# A nanobody against a putative Termititenax hydrolase

The nanobody covers a short helix, its flanking loops and some neighbouring strands on the target, a putative zinc-dependent hydrolase of the beta-lactamase fold from Termititenax.

Target sequence: MLEIRYFGHSCFWVRSADGLRVLTDPYSDVLGYVLPRTEADIVLISHNHAMHNCLEAVGGCPAVIQSDGYRELNWVKIRGIPSYHDKERGTRHGGNTIFCWDMQAVRFCHLGDLGCLPDVDLLAQIGPVDVLFFPIGGGRTLTPAEAVELLRLIPYKYAVPMHYRTKYNPRPQFGLAEFMERQKDIIIPCPQNVLSLRRQDCKGAPKVVALTYLPVEGEK

Starting nanobody: QVQLQESGGGLVQAGGSLRLSCAASGRTDSIYIVGWFRQAPGKEREFVAAILWNSDYTKYVDSVKGRFTISRDNSKNTVYLEMNSLKPEDTAVYYCGAMSINRDPYSSLDNMNYWGQGTQVTVSS

Computed backbone of the complex, before any changes:
């Protein structure tokens, strides 16, 4: 069974049944979240920013990928697709890398800080996915309204919002509540920061699953 | 699987218009993106336009913007390319391609799953 854990902001940890571990966008202490010490075999960094690229808490001697292009590492096929994290195709705020990879025949896509809806060329490069991590916080990323439209453009089985306003990161313009006003039938799992699935769970109707940060040590 | 059949090609004078049709049959519920491509003699196949199967979201190559329009009629499982203000440089075999929701994990508009046989468009001066 694949295990997907949300560590806050844009940071997800994905472990396969045979123990392979992928970590996305680990952040520094500039955010109010506490990034648990964890081990990873592969770290994916969508862009070079302190809220997405801090390796201090990450063990296990990971391979770190922060550029576009096709890779095959530890039997994982990984594609970095260039994009932008602003409304002006990177003219104001630089580039963003979308990562697509497979684990246990489950297709993952992490959009990073995507700033505008993909055009058809970018949609073709992303393609259909099983698990989609997508920003909803607005500002330099997709807004809740744009995120709902994105879900009409990309075929998915599980879509997981990220990069939204919380008490631990008040910077985003919108929080999860603003997205939930527009998107019906959102699943909140128990525990709230974990989604467990198998390839056979990637069949049937698409689902939106809101993973939320579970504080570490002494948090509420 | 999916079968694609193009029609509507022919000979037309410069400045004229043609409408190409791409009729899809078979497992059309598996189609994600449909595109038009063209190949002139001695050249590689090039992208012309694309549309999502289930929305009006489109893309065009710069050389055809304002002259060509891609559209769809899902009741007929058909995608159209309306070509106006045709130029001799538009002379090519035009192919319809479709991307499936059940494709390889690494794809682009240059890597469609299904192709039609092509239809000739010839623009005389």
């Amino acid at each position: 069974m694949l295990e997907i854990r949300y560590f806050g902001h844009s940071c997800f940890w994905v472990r396969s049944a045979d123990g392979l571990r992928v970590l996305t966008d680990p952040y520094s202490d500039v955010l109010g979240y506490v990034l648990p010490r964890t081990e990873a075999d592969i770290v994916l960094i969508s862009h070079n920013h302190a809220m997405h690229n801090c390796l201090e808490a990450v063990g296990g001697c990971p391979a770190v990928i922060q550029s576009d292009g096709y890779r095959e590492l530890n039997w994982v096929k990984i594609r970095g697709i260039p994009s932008y994290h602003d409304k002006e195709r990177g003219t104001r705020h630089g580039g963003n890398t979308i990562f697509c990879w497979d684990m246990q025949a489950v297709r993952f896509c992490h959009l990073g800080d995507l700033g505008c809806l993909p055009d058809v060329d970018l949609l073709a490069q992303i393609g259909p996915v099983d698990v989609l991590f997508f920003p909803i916080g607005g500002g330099r990323t997709l807004t809740p309204a744009e995120a709902v439209e994105l879900l009409r453009l990309i075929p998915y089985k599980y879509a997981v919002p990220m990069h939204y306003r919380t008490k631990y990161n008040p910077r985003p313009q919108f929080g999860l509540a603003e997205f939930m006003e527009r998107q019906k039938d959102i699943i909140i799992p128990c525990p709230q920061n974990v989604l467990s699935l198998r390839r056979q769970d990637c069949k049937g109707a698409p689902k939106v699953v809101a993973l939320t940060y579970l504080p570490v040590e002494g948090e509420k | 699987q999916v079968q694609l059949q193009e029609s509507g090609g022919g000979l037309v004078q410069a400045g004229g218009s043609l409408r190409l049709s791409c009729a899809a049959s078979g497992r059309t519920d598996s189609i994600y993106i449909v595109g038009w491509f063209r190949q002139a003699p001695g050249k590689e196949r090039e992208f012309v336009a694309a549309i999502l199967w289930n929305s009006d979201y489109t893309k065009y190559v710069d050389s055809v913007k304002g002259r060509f329009t891609i559209s769809r009629d899902n009741s007929k499982n058909t995608v159209y390319l309306e070509m106006n203000s045709l130029k001799p440089e538009d002379t090519a075999v035009y192919y319809c391609g479709a991307m499936s929701i059940n494709r390889d994990p690494y794809s682009s508009l240059d890597n469609m799953n299904y192709w039609g046989q092509g239809t000739q468009v010839t623009v005389s001066s």

All structures and binding changes here are computed, not measured in the lab. Numbering is sequential along each chain, not by an antibody scheme. Each step mutates the current lead, the best binder so far.

## CDR3 and the end of the helix

Step 1. Binder Ser107 hydrogen-bonds to target Arg79 through its own backbone, and also to the backbone of target Ala124. Is Ser107→Trp an improvement on the starting design?

Prediction: No, a large step backward. No reliable binding arrangement emerges, probably because the indole ring needs far more room than serine.

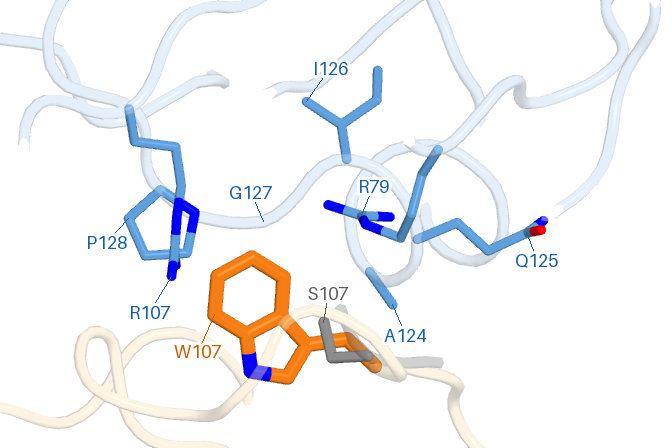
Ser107→Trp near target Arg79, Ala124 and Gln125, with the old side chain gray, the new one orange and target residues blue. Dashes in these pictures mark polar contacts in a single prediction; the discussion ignores those that don't recur across predictions.

Step 2. Binder Ser100 only grazes target Pro128. Does Ser100→Gly leave affinity intact?

Prediction: Modelled affinity actually increases, and Gly100 is carried forward. The contact stays marginal and does not explain the gain; glycine may let CDR3 bend more comfortably.

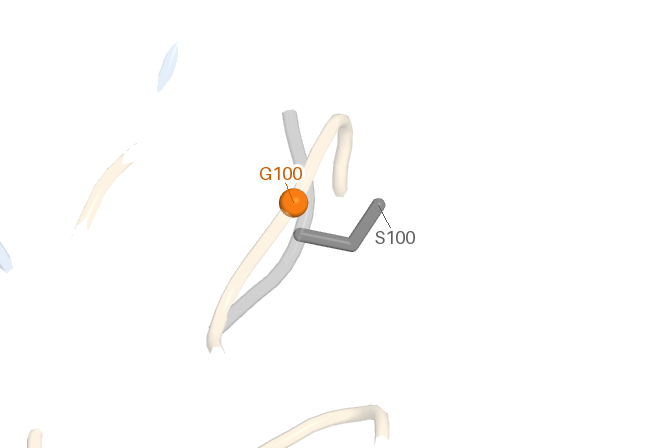
Ser100→Gly, with no target residue close enough to be drawn.

## CDR1, CDR2 and the nonpolar patch

Step 3. In CDR2, Leu52 rests against target Val120, Leu123 and Leu153. Does Leu52→Asp gain or lose affinity?

Prediction: It loses much of its computed affinity. Aspartate hardly reaches those residues, and binder Tyr57 loses Val120 and Leu123. A charged group probably suits this oily patch poorly.

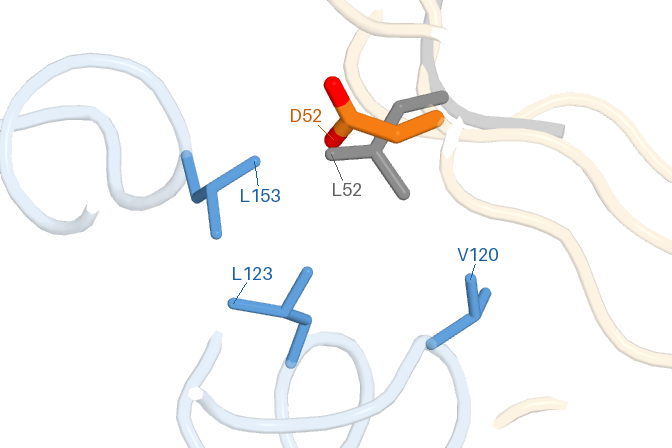
Leu52→Asp beside target Val120, Leu123 and Leu153.

Step 4. In CDR1, Tyr32 lies against target Leu123, Gly127, Pro128 and Pro155 and hydrogen-bonds to the Leu153 backbone. How does Tyr32→Phe alter recognition?

Prediction: Recognition is essentially unchanged, and the lead keeps Tyr32. Phenylalanine preserves the ring's contacts without the hydrogen bond, suggesting that the hydroxyl adds little.

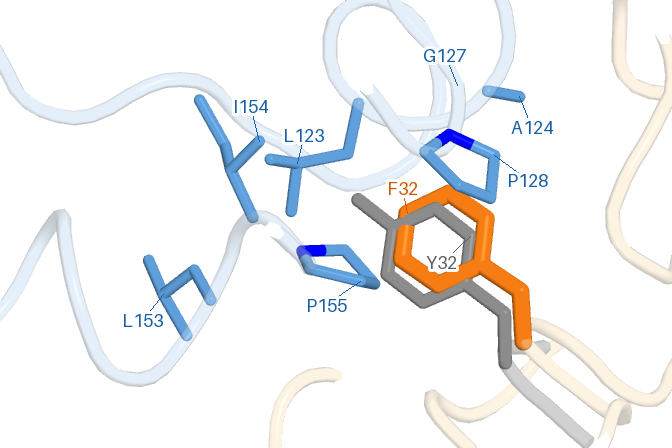
Tyr32→Phe among target Leu123, Gly127, Pro128, Leu153 and Pro155.

Step 5. Binder Tyr57 covers target Val120, Leu123 and Leu153. True or false: Tyr57→Gly changes binding very little.

Prediction: True, and the lead stays as it is. Glycine merely brushes Val120, and binder residues 32, 33 and 52 also lose contacts. Tyr57 appears dispensable, though the contacts do not show why.

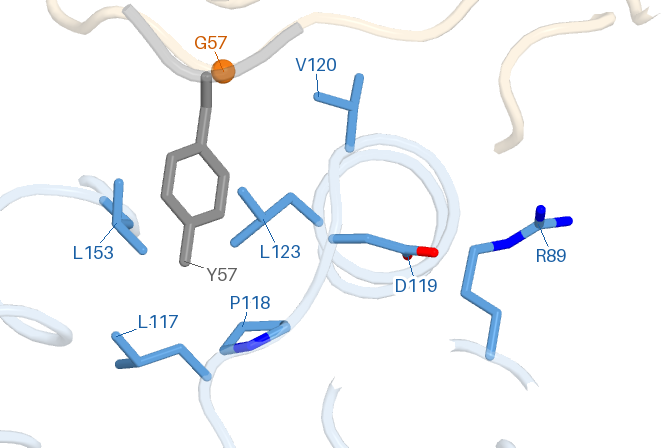
Tyr57→Gly near target Val120, Leu123 and Leu153.

## Either end of the helix

Step 6. Binder Ser107 still bonds to target Arg79 and Ala124. Would Ser107→Tyr improve on the current lead?

Prediction: No, a step backward. Tyrosine meets target Gln125, Gly127 and Pro128 and hydrogen-bonds to target Arg107, but both original bonds disappear. As with tryptophan, bulk is the likely problem.

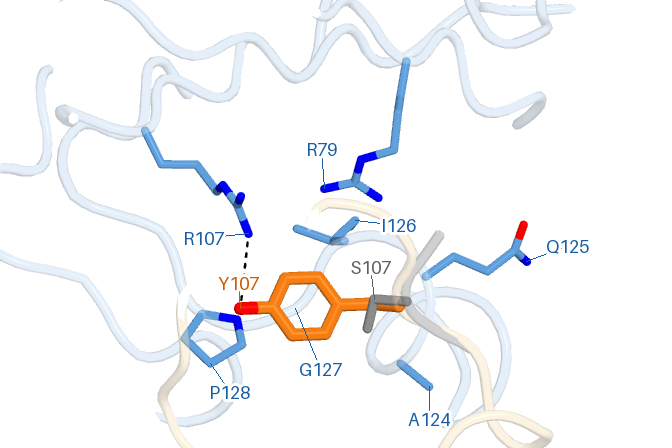
Ser107→Tyr near target Arg79, Arg107, Gln125, Gly127 and Pro128.

Step 7. Binder Leu52 sits on target Val120, Leu123 and Leu153. Does affinity survive Leu52→Tyr intact?

Prediction: No, expected affinity drops sharply, and the model cannot place the binder with confidence. Together with the aspartate result, this suggests the site needs both leucine's nonpolar character and its modest size.

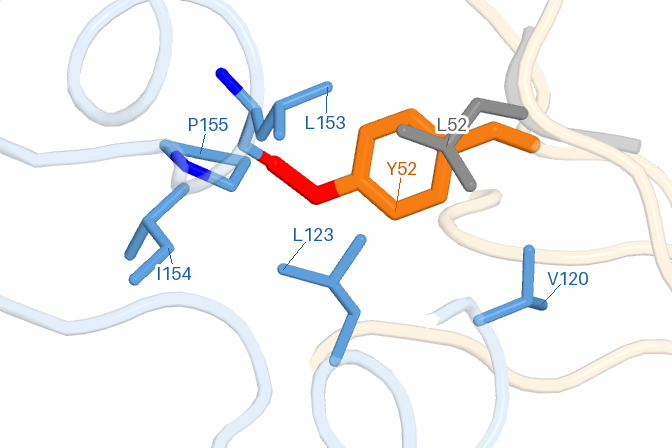
Leu52→Tyr beside target Val120, Leu123 and Leu153.

Step 8. Binder Tyr57 contacts the same three target residues. Is affinity gained or lost with Tyr57→Trp?

Prediction: Modelled affinity falls steeply, leaving no trustworthy pose. Since glycine is tolerated, the likely cause is a poor fit of the wider ring rather than the loss of tyrosine.

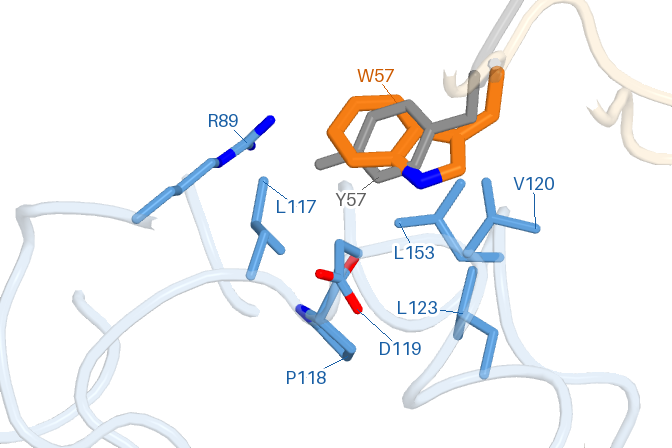
Tyr57→Trp near target Pro118, Val120, Leu123 and Leu153.

## CDR3 across the strands and loops

Step 9. Binder Pro105 makes a backbone hydrogen bond to target Arg79. What does Pro105→Phe do to recognition?

Prediction: Recognition improves, and Phe105 joins the lead. The bond remains, while the new residue nestles against target Lys77, Ile78, Arg79, Cys100, Trp101, Asp102 and Arg107. The ring probably fills space that proline leaves open, and the long lysine and arginine side chains make good partners for an aromatic face.

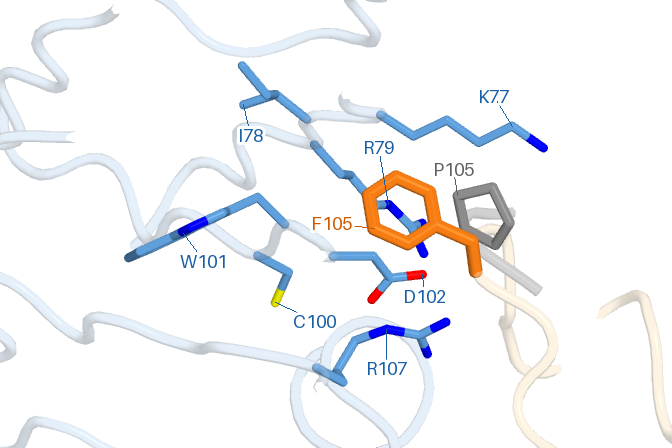
Pro105→Phe among target Lys77, Ile78, Arg79, Cys100, Trp101, Asp102 and Arg107.

Step 10. Binder Ile101 touches target Pro128, and binder Tyr106 touches target Tyr70. True or false: Ile101→Leu + Tyr106→Arg makes little difference to binding.

Prediction: False; computed binding improves, and both mutations are kept. Leu101 contacts Pro155 instead of Pro128, which binder Tyr32 also releases, while Arg106 stays against Tyr70. Leucine's shape may fit better, or arginine may suit the aromatic neighbour, but this step cannot separate them.

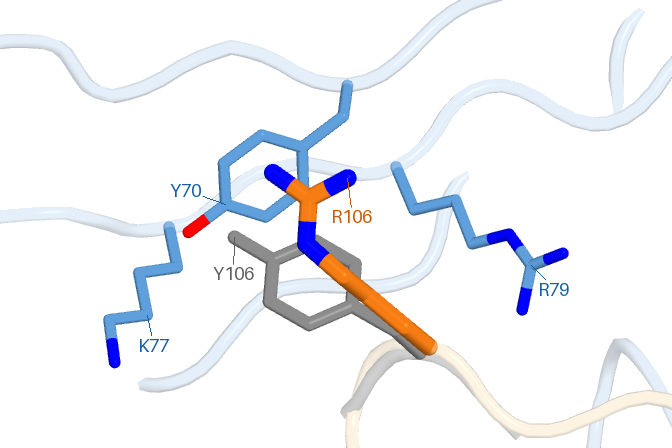
Tyr106→Arg, one of the paired mutations, near target Tyr70, Lys77 and Arg79.

Step 11. Binder Ser108 skims target Ala124 and Gln125. Is Ser108→Gly better than the current lead?

Prediction: No, roughly equal, so Ser108 stays. Glycine remains peripheral. The backbone bond to target Arg79 shifts from binder Phe105 to Arg106, and binder Leu109 gains one to target Asp121, but contacts with target Trp101 and Tyr70 vanish. These changes may cancel out.

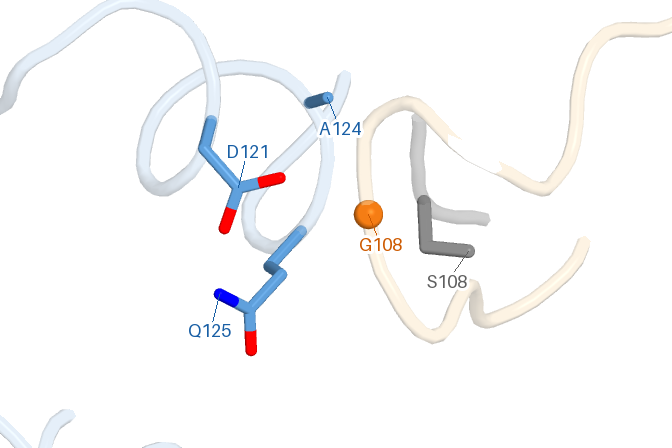
Ser108→Gly near target Asp121, Ala124 and Gln125.

Step 12. Binder Leu101 leans on target Pro155. Does Leu101→Val preserve affinity?

Prediction: No, predicted affinity drops. Valine contacts Pro128 instead, as isoleucine did, and binder Tyr32 returns there too. Leucine's reach toward Pro155 therefore seems useful, though this does not establish its share of the gain in step 10.

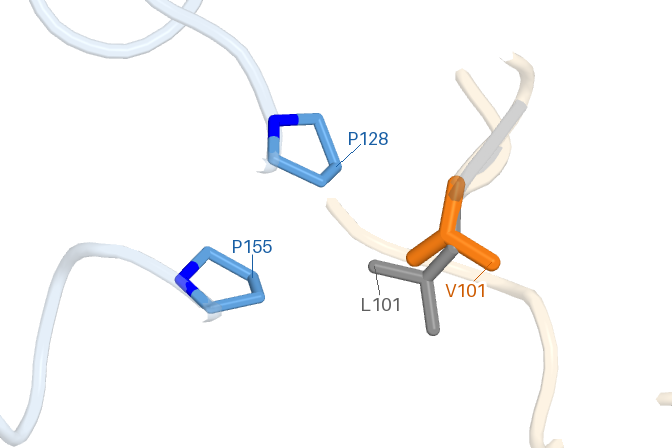
Leu101→Val beside target Pro128 and Pro155.

## The helix face and its rim

Step 13. In CDR1, Ile33 presses on target Val120 and Ala124. Does Ile33→Thr gain or lose affinity?

Prediction: It suffers a large loss of computed affinity, with no dependable pose. Threonine is branched like isoleucine, but probably too short and polar for this nonpolar helix face.

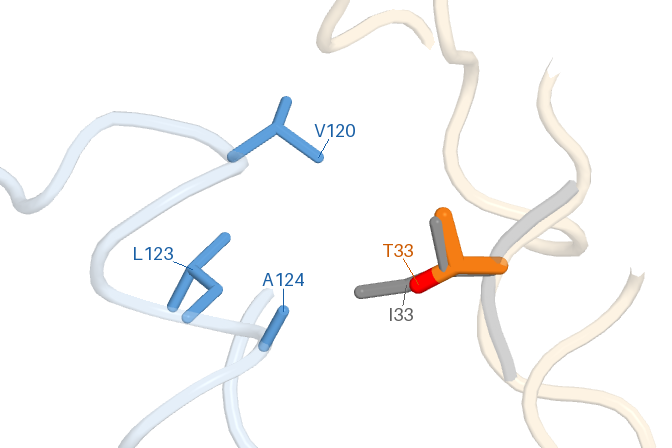
Ile33→Thr, laid onto the earlier design's pose, near target Val120, Leu123 and Ala124.

Step 14. Binder Ser107 retains its bonds to target Arg79 and Ala124. How does Ser107→Tyr affect recognition now that the surrounding loop has changed?

Prediction: Recognition worsens greatly. Tyrosine again meets Gln125, Gly127 and Pro128 and this time keeps the Arg79 bond, but the Ala124 bond is lost and binder Arg106 leaves target Tyr70. A ring here seems to disturb the loop's seating in either background.

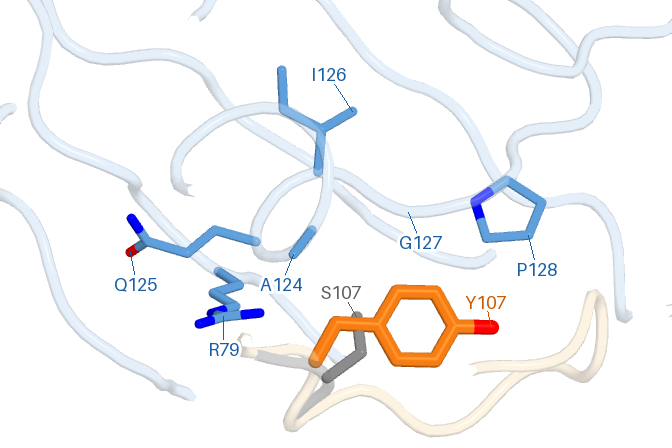
Ser107→Tyr near target Arg79, Ala124, Gln125, Gly127 and Pro128.

## The whole interface

The best design comes from step 10 and carries Ser100→Gly + Ile101→Leu + Pro105→Phe + Tyr106→Arg. It is predicted to bind far better than the start, with a confidently modelled interface.

Final nanobody: QVQLQESGGGLVQAGGSLRLSCAASGRTDSIYIVGWFRQAPGKEREFVAAILWNSDYTKYVDSVKGRFTISRDNSKNTVYLEMNSLKPEDTAVYYCGAMGLNRDFRSSLDNMNYWGQGTQVTVSS

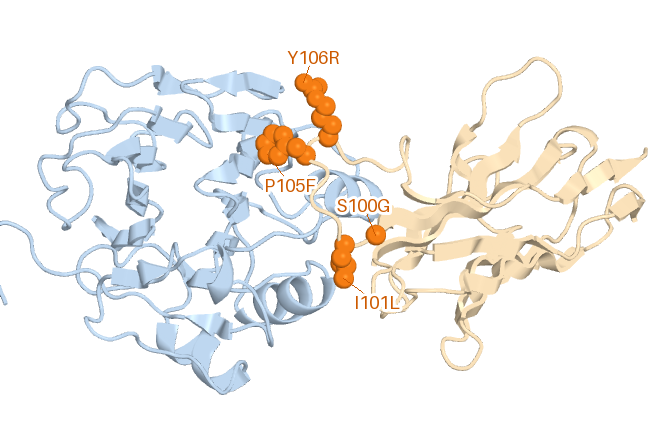
The final complex, with the target pale blue, the binder pale orange and side chains that differ from the start as orange spheres.

The predictions favor medium-sized aliphatic side chains, binder Ile33 and Leu52, on the target patch formed by Val120, Leu123, Ala124 and Leu153. In CDR3 they favor phenylalanine at 105 against the strands, leucine at 101 reaching target Pro155, a small serine at 107 bonding to target Ala124, and glycine at 100. Arg106 is supported only as part of a pair.

Binder position 32 accepts tyrosine or phenylalanine, and 57 and 108 each tolerate glycine. Binder Lys59 forms a modelled salt bridge with target Asp119, and binder Arg103 with target Asp102 and Asp130, but neither position is tested.

The predictions argue against a polar replacement at binder position 33, a negative charge or tyrosine at 52, tryptophan at 57, the shorter valine at 101, and bulky aromatics at 107.